Single and paired changes in a minibinder against a SAM-dependent methyltransferase

The target is a SAM-dependent methyltransferase from Pseudomonadota.

Target sequence: MKPIEKSQIEQALNRNRPEGDTERDENRMPAELLHFIEISEGQKVGEMNSGRGYLSAIIAYALEKSGAVYAHTAPQSIERWKGNPIEKRLESFPQENLIPVVGEMENPNFPDEMDMIINCMTYHDTVWTKADRMKMNENIFASLKTGGSYCIIDHHSKDGHGIDDCHSIHRIEKAFVIEEVSRAGFYFDDDSDLFENPNDPLDQMVFEKDIRDRTSRFILIFKKEL

Starting binder sequence: MELSEESKKRLREILEKYLGDKLSEAEIDEVFRLSVNIIEAGDEDDVVKLFTFLAVKYVGGPEDQQKFFNALMDVFKEYQRRARQ

A model of the two together, with the target as the first chain:
Amino acid sequence: MKPIEKSQIEQALNRNRPEGDTERDENRMPAELLHFIEISEGQKVGEMNSGRGYLSAIIAYALEKSGAVYAHTAPQSIERWKGNPIEKRLESFPQENLIPVVGEMENPNFPDEMDMIINCMTYHDTVWTKADRMKMNENIFASLKTGGSYCIIDHHSKDGHGIDDCHSIHRIEKAFVIEEVSRAGFYFDDDSDLFENPNDPLDQMVFEKDIRDRTSRFILIFKKEL
Amino acid sequence: MELSEESKKRLREILEKYLGDKLSEAEIDEVFRLSVNIIEAGDEDDVVKLFTFLAVKYVGGPEDQQKFFNALMDVFKEYQRRARQ
């Protein structure tokens, strides 16, 4: 599959989106992220725990010629949002290739033969919600094609902290995630320093005013080799 | 735009009602400050994430967790409505 050019991804940012989405672009750098992880023509892409669809919608615009995005929502989130937030988004901002899916974190209900699955800023949430992450990662592995990718973006903790900071400040250790996801059968393929921020001291809650949307973050690419 | 003094009072009352037997006054002050800041930032995904986290971590039982979450979201929704005017 041919990777989407960064300039084509940047054009997706100019499409019809809620005003609140466009305000997030500067700090979230979605074109740079999606270029690095190599979203490609014709792909089926899933997003775990997609929220109101900020990233999923950008991907869906970039893939509108021949690809699709499956935006996952957990049932507990449907209760909190009082409805599926992706369905609500589509009422005002229709996109034919942005497809809501509903399932528990451990079994998100993606189609078979996915090209890519993304967990953006919500992997650490599985710790404090007490999701079975091994079952989750095994089911993601099973959903992917051979050669498919699992991409994880999350907030750095300090080295050696493992999962300890998930319970207080919403941070997770990069090395812990690499080791845990690798146990599900994934090959760790690549990472990026795109979101590294040396001004983040790694000891604040990620929602603190001074650091919100500017946390130091890792980007990991895992592959299903077999 | 700042959260009104009436909304800040309501927010403090909700936090004290549901968290007062789990957190010290200093800890409630910190959660209050964080909650004001996240509401005023206006990003509903972040607001939902923070209020869900507070409910799961500190509030016992799913019925009370939902009541707490809904009460906090009512403060945020009023802020959104006012900000759109």

All structures and binding outcomes described here are computational predictions, and none has been measured.

1. E44P with K57P is predicted to weaken binding greatly relative to the incumbent, the best design so far and here the starting binder. Binder E44 forms a salt bridge with target R52, and binder K57 hydrogen-bonds to the backbone of target H167. Proline can do neither and may distort helix 3, which holds both positions. The variant has no reliable pose.

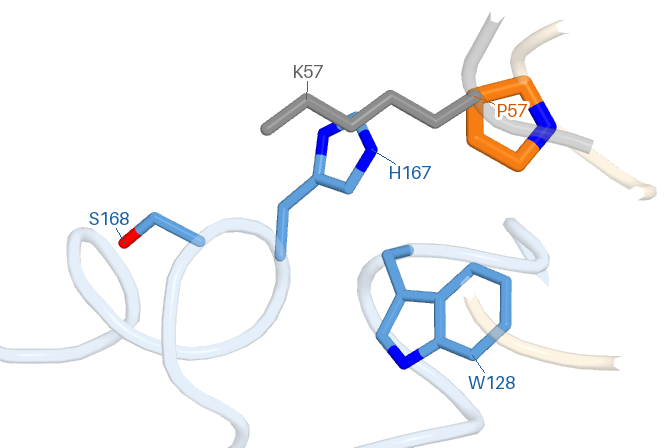
K57P near target W128, H167 and S168, with the old side chain gray, the new one orange and target residues blue. Only one of the repeated predictions is pictured each time, with dashes for its possible hydrogen bonds; a bond that most other predictions lack is treated as absent in the text.

2. V48I counts as a predicted loss for binding. Both side chains rest on target W81 from helix 3, but binder E44 now loses W81 and binder D45 loses its hydrogen bond to the target R52 backbone. Isoleucine's shape may displace these neighbours.

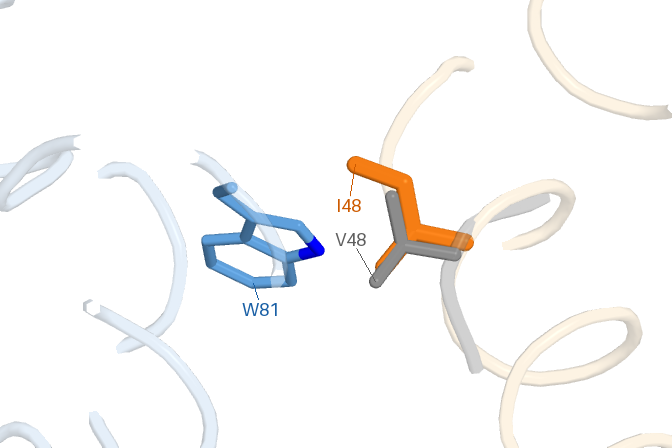
V48I beside target W81.

3. When introduced into the incumbent, A71E is predicted to impair binding severely, leaving no dependable pose. Binder A71, in helix 4, makes no steady contact with the target, so the contacts do not explain the result.

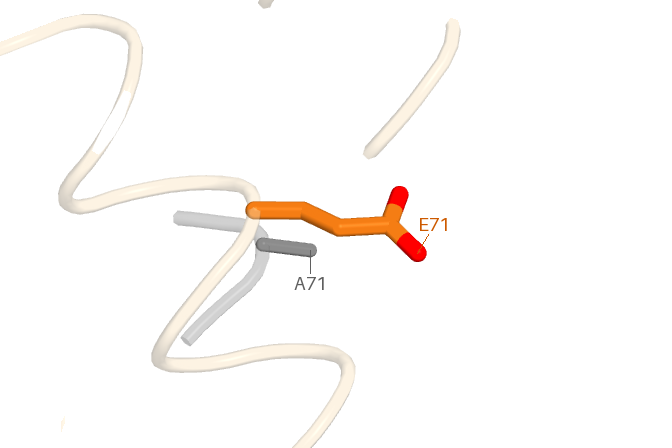
A71E, with no target residue close enough to draw.

4. With L34F and D43E, the binder is expected to bind much worse. Binder L34, in helix 2, lies against target M205, F207 and E208. Phenylalanine loses F207, and binder F53 loses M205. In the binder's loop, E43 keeps the salt bridge to target R24. The disturbed hydrophobic packing is a plausible cause, although neither change is isolated.

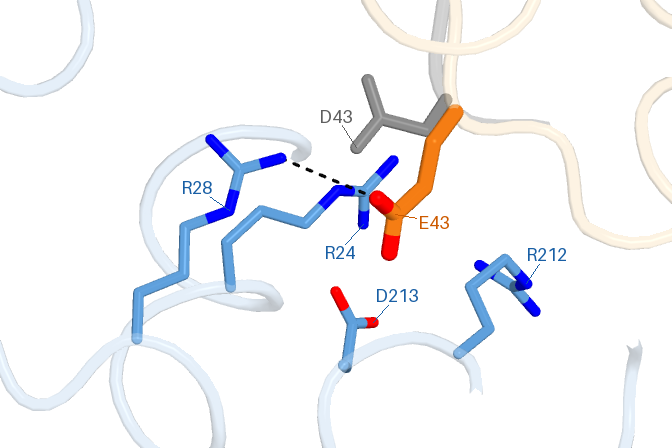
D43E among target R24, R28, R212 and D213.

5. R33E with A41R sharply weakens predicted binding, and no pose is well defined. In helix 2, glutamate replaces binder R33's salt bridge partner for target E208 with a like charge, while arginine at 41 puts a positive charge near target R212, which alanine only grazes. Either repulsion could contribute.

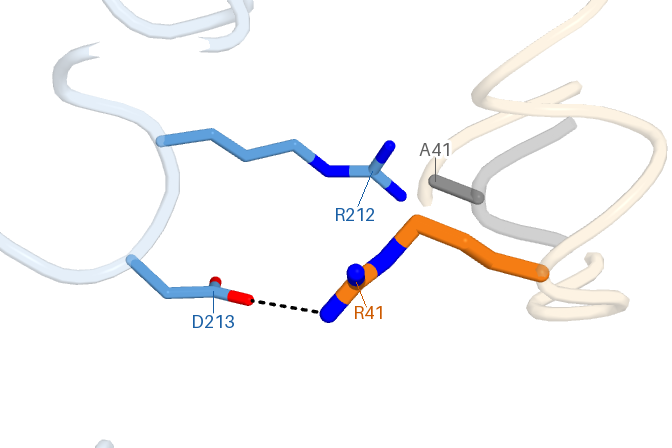
A41R near target R212 and D213.

6. Carrying D45T and D46E, the binder is predicted to be far weaker than the incumbent and has no credible pose. In helix 3, binder D45 pairs with target R24 and hydrogen-bonds to the R52 backbone, while binder D46 pairs with target R212 and touches F207. Threonine removes a charge and glutamate extends one, so either may upset this arrangement.

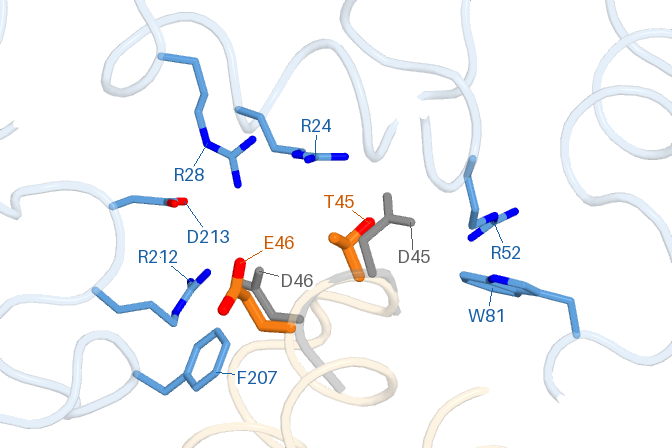
D45T and D46E laid onto the incumbent's pose, near target R24, R52, F207 and R212.

7. F53W with F69K is predicted to weaken binding to the target greatly, with no settled pose. Binder F53, in helix 3, nestles among target W128, H167, H170 and M205, where tryptophan may be too bulky. Binder F69, in helix 4, lies against target R80, which could repel lysine.

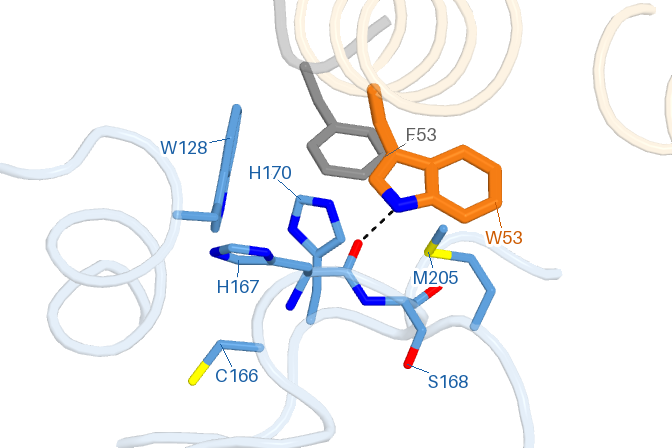
F53W among target W128, H167, H170 and M205.

8. R33N rates as a large predicted loss, and the complex cannot be placed with confidence. The short, neutral asparagine cannot form binder R33's salt bridge with target E208. Since this is the only change, that pairing appears important.

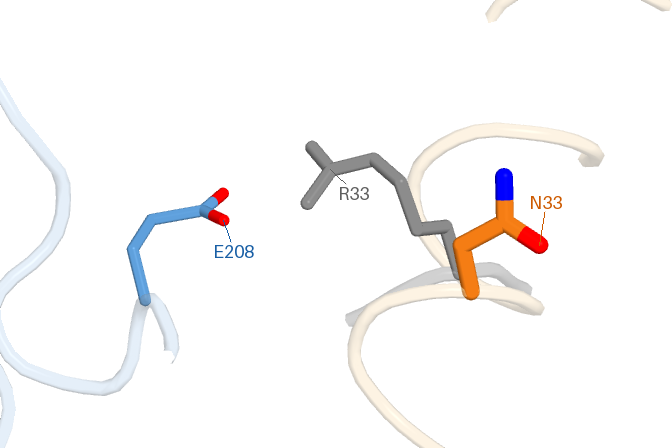
R33N beside target E208.

9. When introduced into the incumbent, L34Q impairs predicted binding. Glutamine loses target F207 and only brushes M205 and E208, while binder F53 again loses M205. A new contact between binder A41 and target R212 does not compensate. Leucine probably suits this patch in both shape and hydrophobicity.

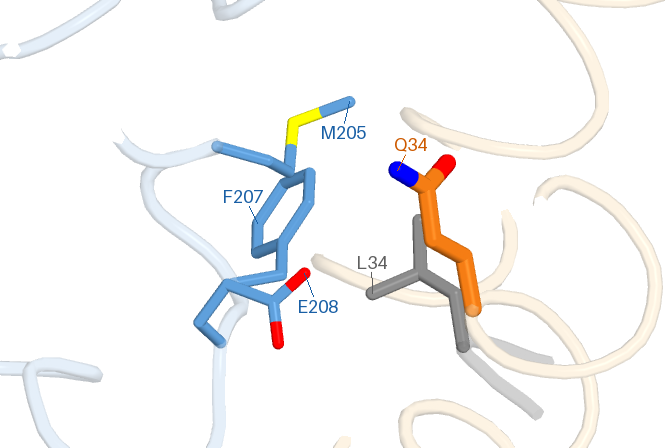
L34Q beside target M205, F207 and E208.

10. As for L50K, the binder is expected to bind much worse, with no trustworthy pose. Binder L50, in helix 3, sits against the ring of target F207. Lysine would bring a charge into this nonpolar contact, near the positive target R212, which is probably costly.

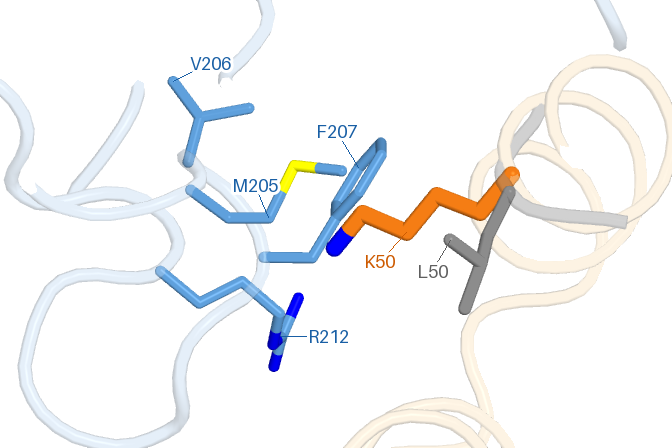
L50K laid onto the incumbent's pose, near target M205, F207 and R212.

11. K57D weakens predicted binding. Aspartate barely reaches target H167 and loses lysine's hydrogen bond to its backbone. Binder L34 also loses target F207 and binder F53 loses M205, suggesting that the lysine helps seat the hydrophobic face.

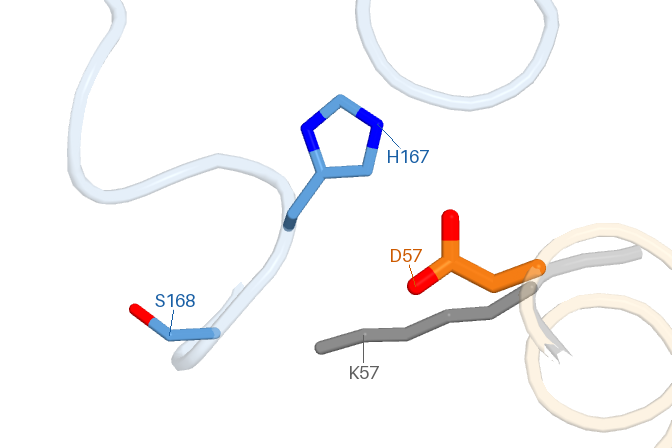
K57D near target H167 and S168.

12. Carrying D45E and K57H, the binder is predicted to be weaker than the incumbent. Binder E45 keeps the salt bridge to target R24 and the hydrogen bond to R52, but leaves W81. Binder H57 touches target H167 without hydrogen-bonding to it, and binder F53 loses M205. This resembles K57D, although either change may contribute.

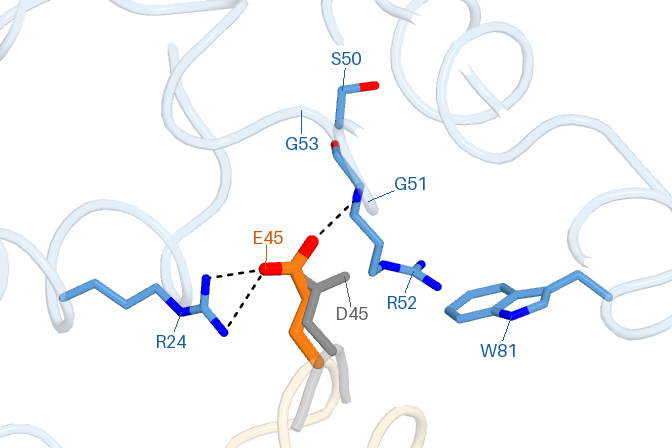
D45E near target R24, R52 and W81.

13. I38L with D43N is predicted to weaken binding markedly, and no reliable pose emerges. Binder I38 contacts target F207 from helix 2, and leucine branches differently. Asparagine at 43 removes the charge that pairs with target R24. The two effects cannot be separated.

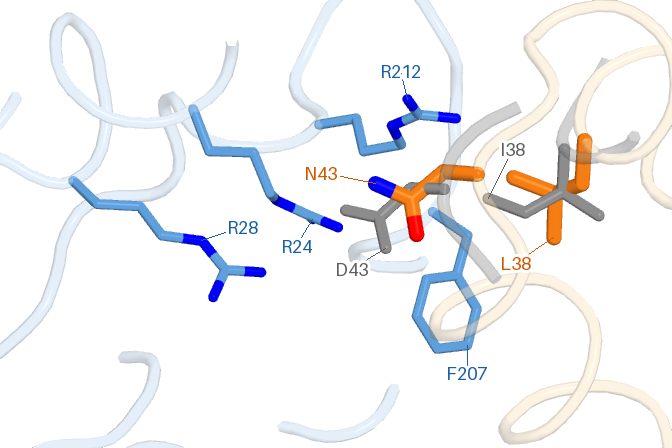
D43N and I38L near target R24, R28, F207 and R212.

14. G42D counts as a predicted gain for binding and becomes the incumbent. Neither residue at this binder loop position contacts the target steadily, so contacts do not explain the gain. Aspartate might restrain the loop or add attraction toward nearby target R24.

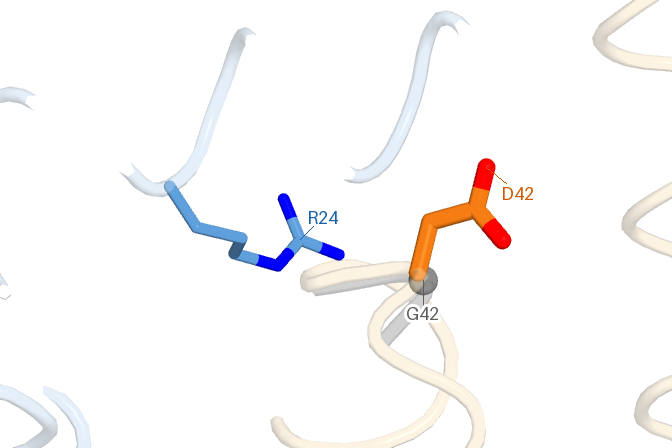
G42D near target R24.

15. When introduced into the incumbent, V48Y and K49E improve predicted binding, and both join G42D. Binder Y48 keeps target W81, reaches R80 and hydrogen-bonds to S77, using both its ring and its hydroxyl. Binder E49 gives up lysine's salt bridge to target D125 and hydrogen bond to the M121 backbone. It instead hydrogen-bonds to target H124 and H170, despite lying near the like-charged D125. Binder T52 and Q66 gain contact with target R80, and binder I38 with R212. Neither change can be credited alone.

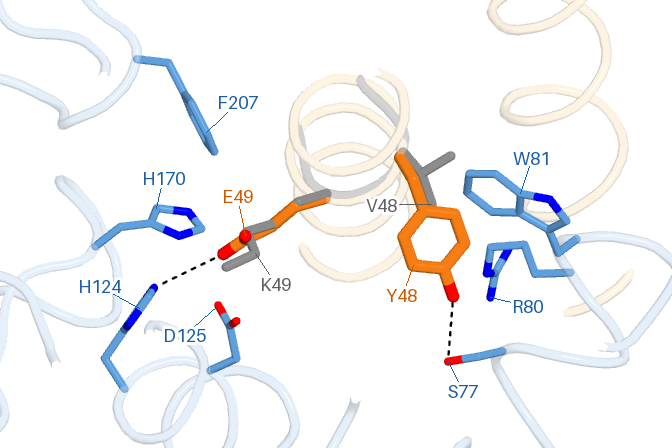
K49E and V48Y among target S77, R80, W81, H124, D125 and H170.

16. As for A71E on this incumbent, the binder is expected to bind about as well as before, and the change is not kept. Position 71 still makes no steady target contact, though binder Q66 gains a hydrogen bond to target R80. The contrast with variant 3 suggests that the effect depends on the rest of the binder.

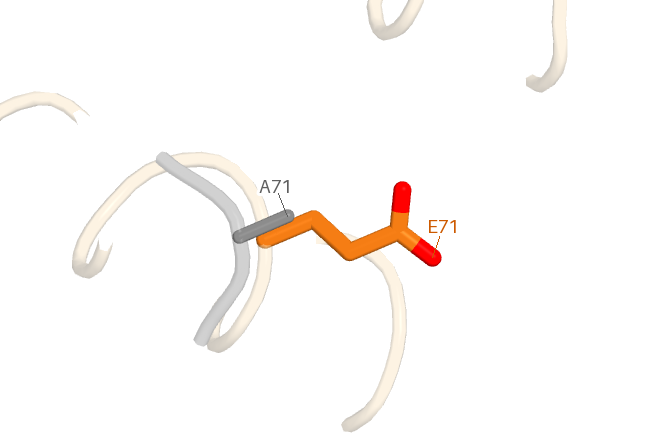
A71E, with no target residue near enough to be shown.

17. R33Y with A41D weakens predicted binding. Binder Y33 loses the salt bridge to target E208 and makes no steady contact in its place. Binder D41 forms salt bridges with target R24 and R212 but approaches the like-charged D213, and binder I38 loses R212. Given R33N, the missing arginine plausibly outweighs the new pairings.

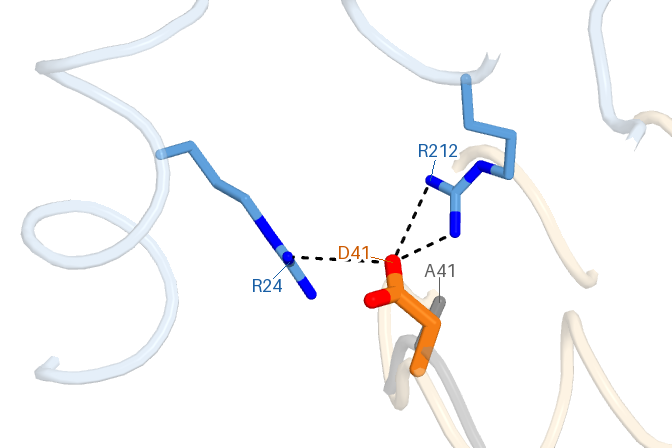
A41D near target R24 and R212.

18. Carrying E49W and Q65E, the binder is predicted to be stronger than the incumbent, and both changes are kept. Binder W49 trades glutamate's histidine hydrogen bonds and F207 contact for packing against target N49, T122, D125 and W128, and removes the like charge beside D125. In helix 4, binder E65 forms a salt bridge with target R80, which glutamine only skims. Binder I38 loses target R212. Broader packing and better charge matching may both help.

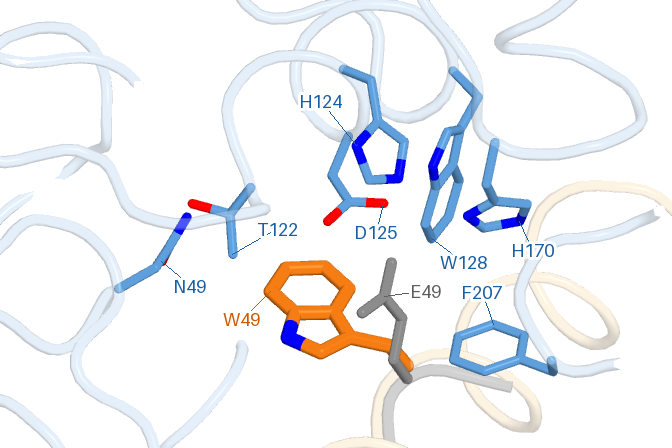
E49W among target N49, T122, D125, W128 and H170.

Variant 18 is the best design overall. It carries G42D, V48Y, K49W and Q65E relative to the start, has a confidently modelled interface and is predicted to bind far better.

Final binder sequence: MELSEESKKRLREILEKYLGDKLSEAEIDEVFRLSVNIIEADDEDDVYWLFTFLAVKYVGGPEDEQKFFNALMDVFKEYQRRARQ

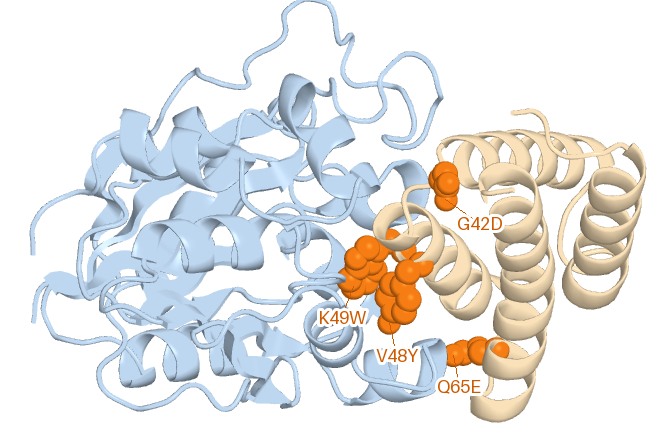
The final complex, with the target pale blue, the binder pale orange and side chains that differ from the start shown as orange spheres.

The predictions favor a hydrophobic centre, with binder L34, I38 and L50 against target F207, and binder F53 among target W128, H167, H170 and M205. Around it, they favor R33 opposite target E208 and K57 reaching the target H167 backbone. Binder positions 42 to 46 are best kept acidic, facing target R24, R28, R52 and R212. In the final model, binder D42 also makes a backbone hydrogen bond to R24.

The modelled gains include tyrosine at binder position 48, spanning target S77, R80 and W81, tryptophan at 49 against target T122 and W128, and glutamate at 65 opposite target R80. These arrive in paired changes, so their individual worth is uncertain.

The predictions disfavor polar or charged replacements for binder L34 and L50, isoleucine at 48, and loss of R33 or K57. On the weaker evidence of paired changes, they also disfavor prolines in helix 3, larger rings at 34 or 53, altered acids at 43 to 46, and positive charges facing the target's arginines.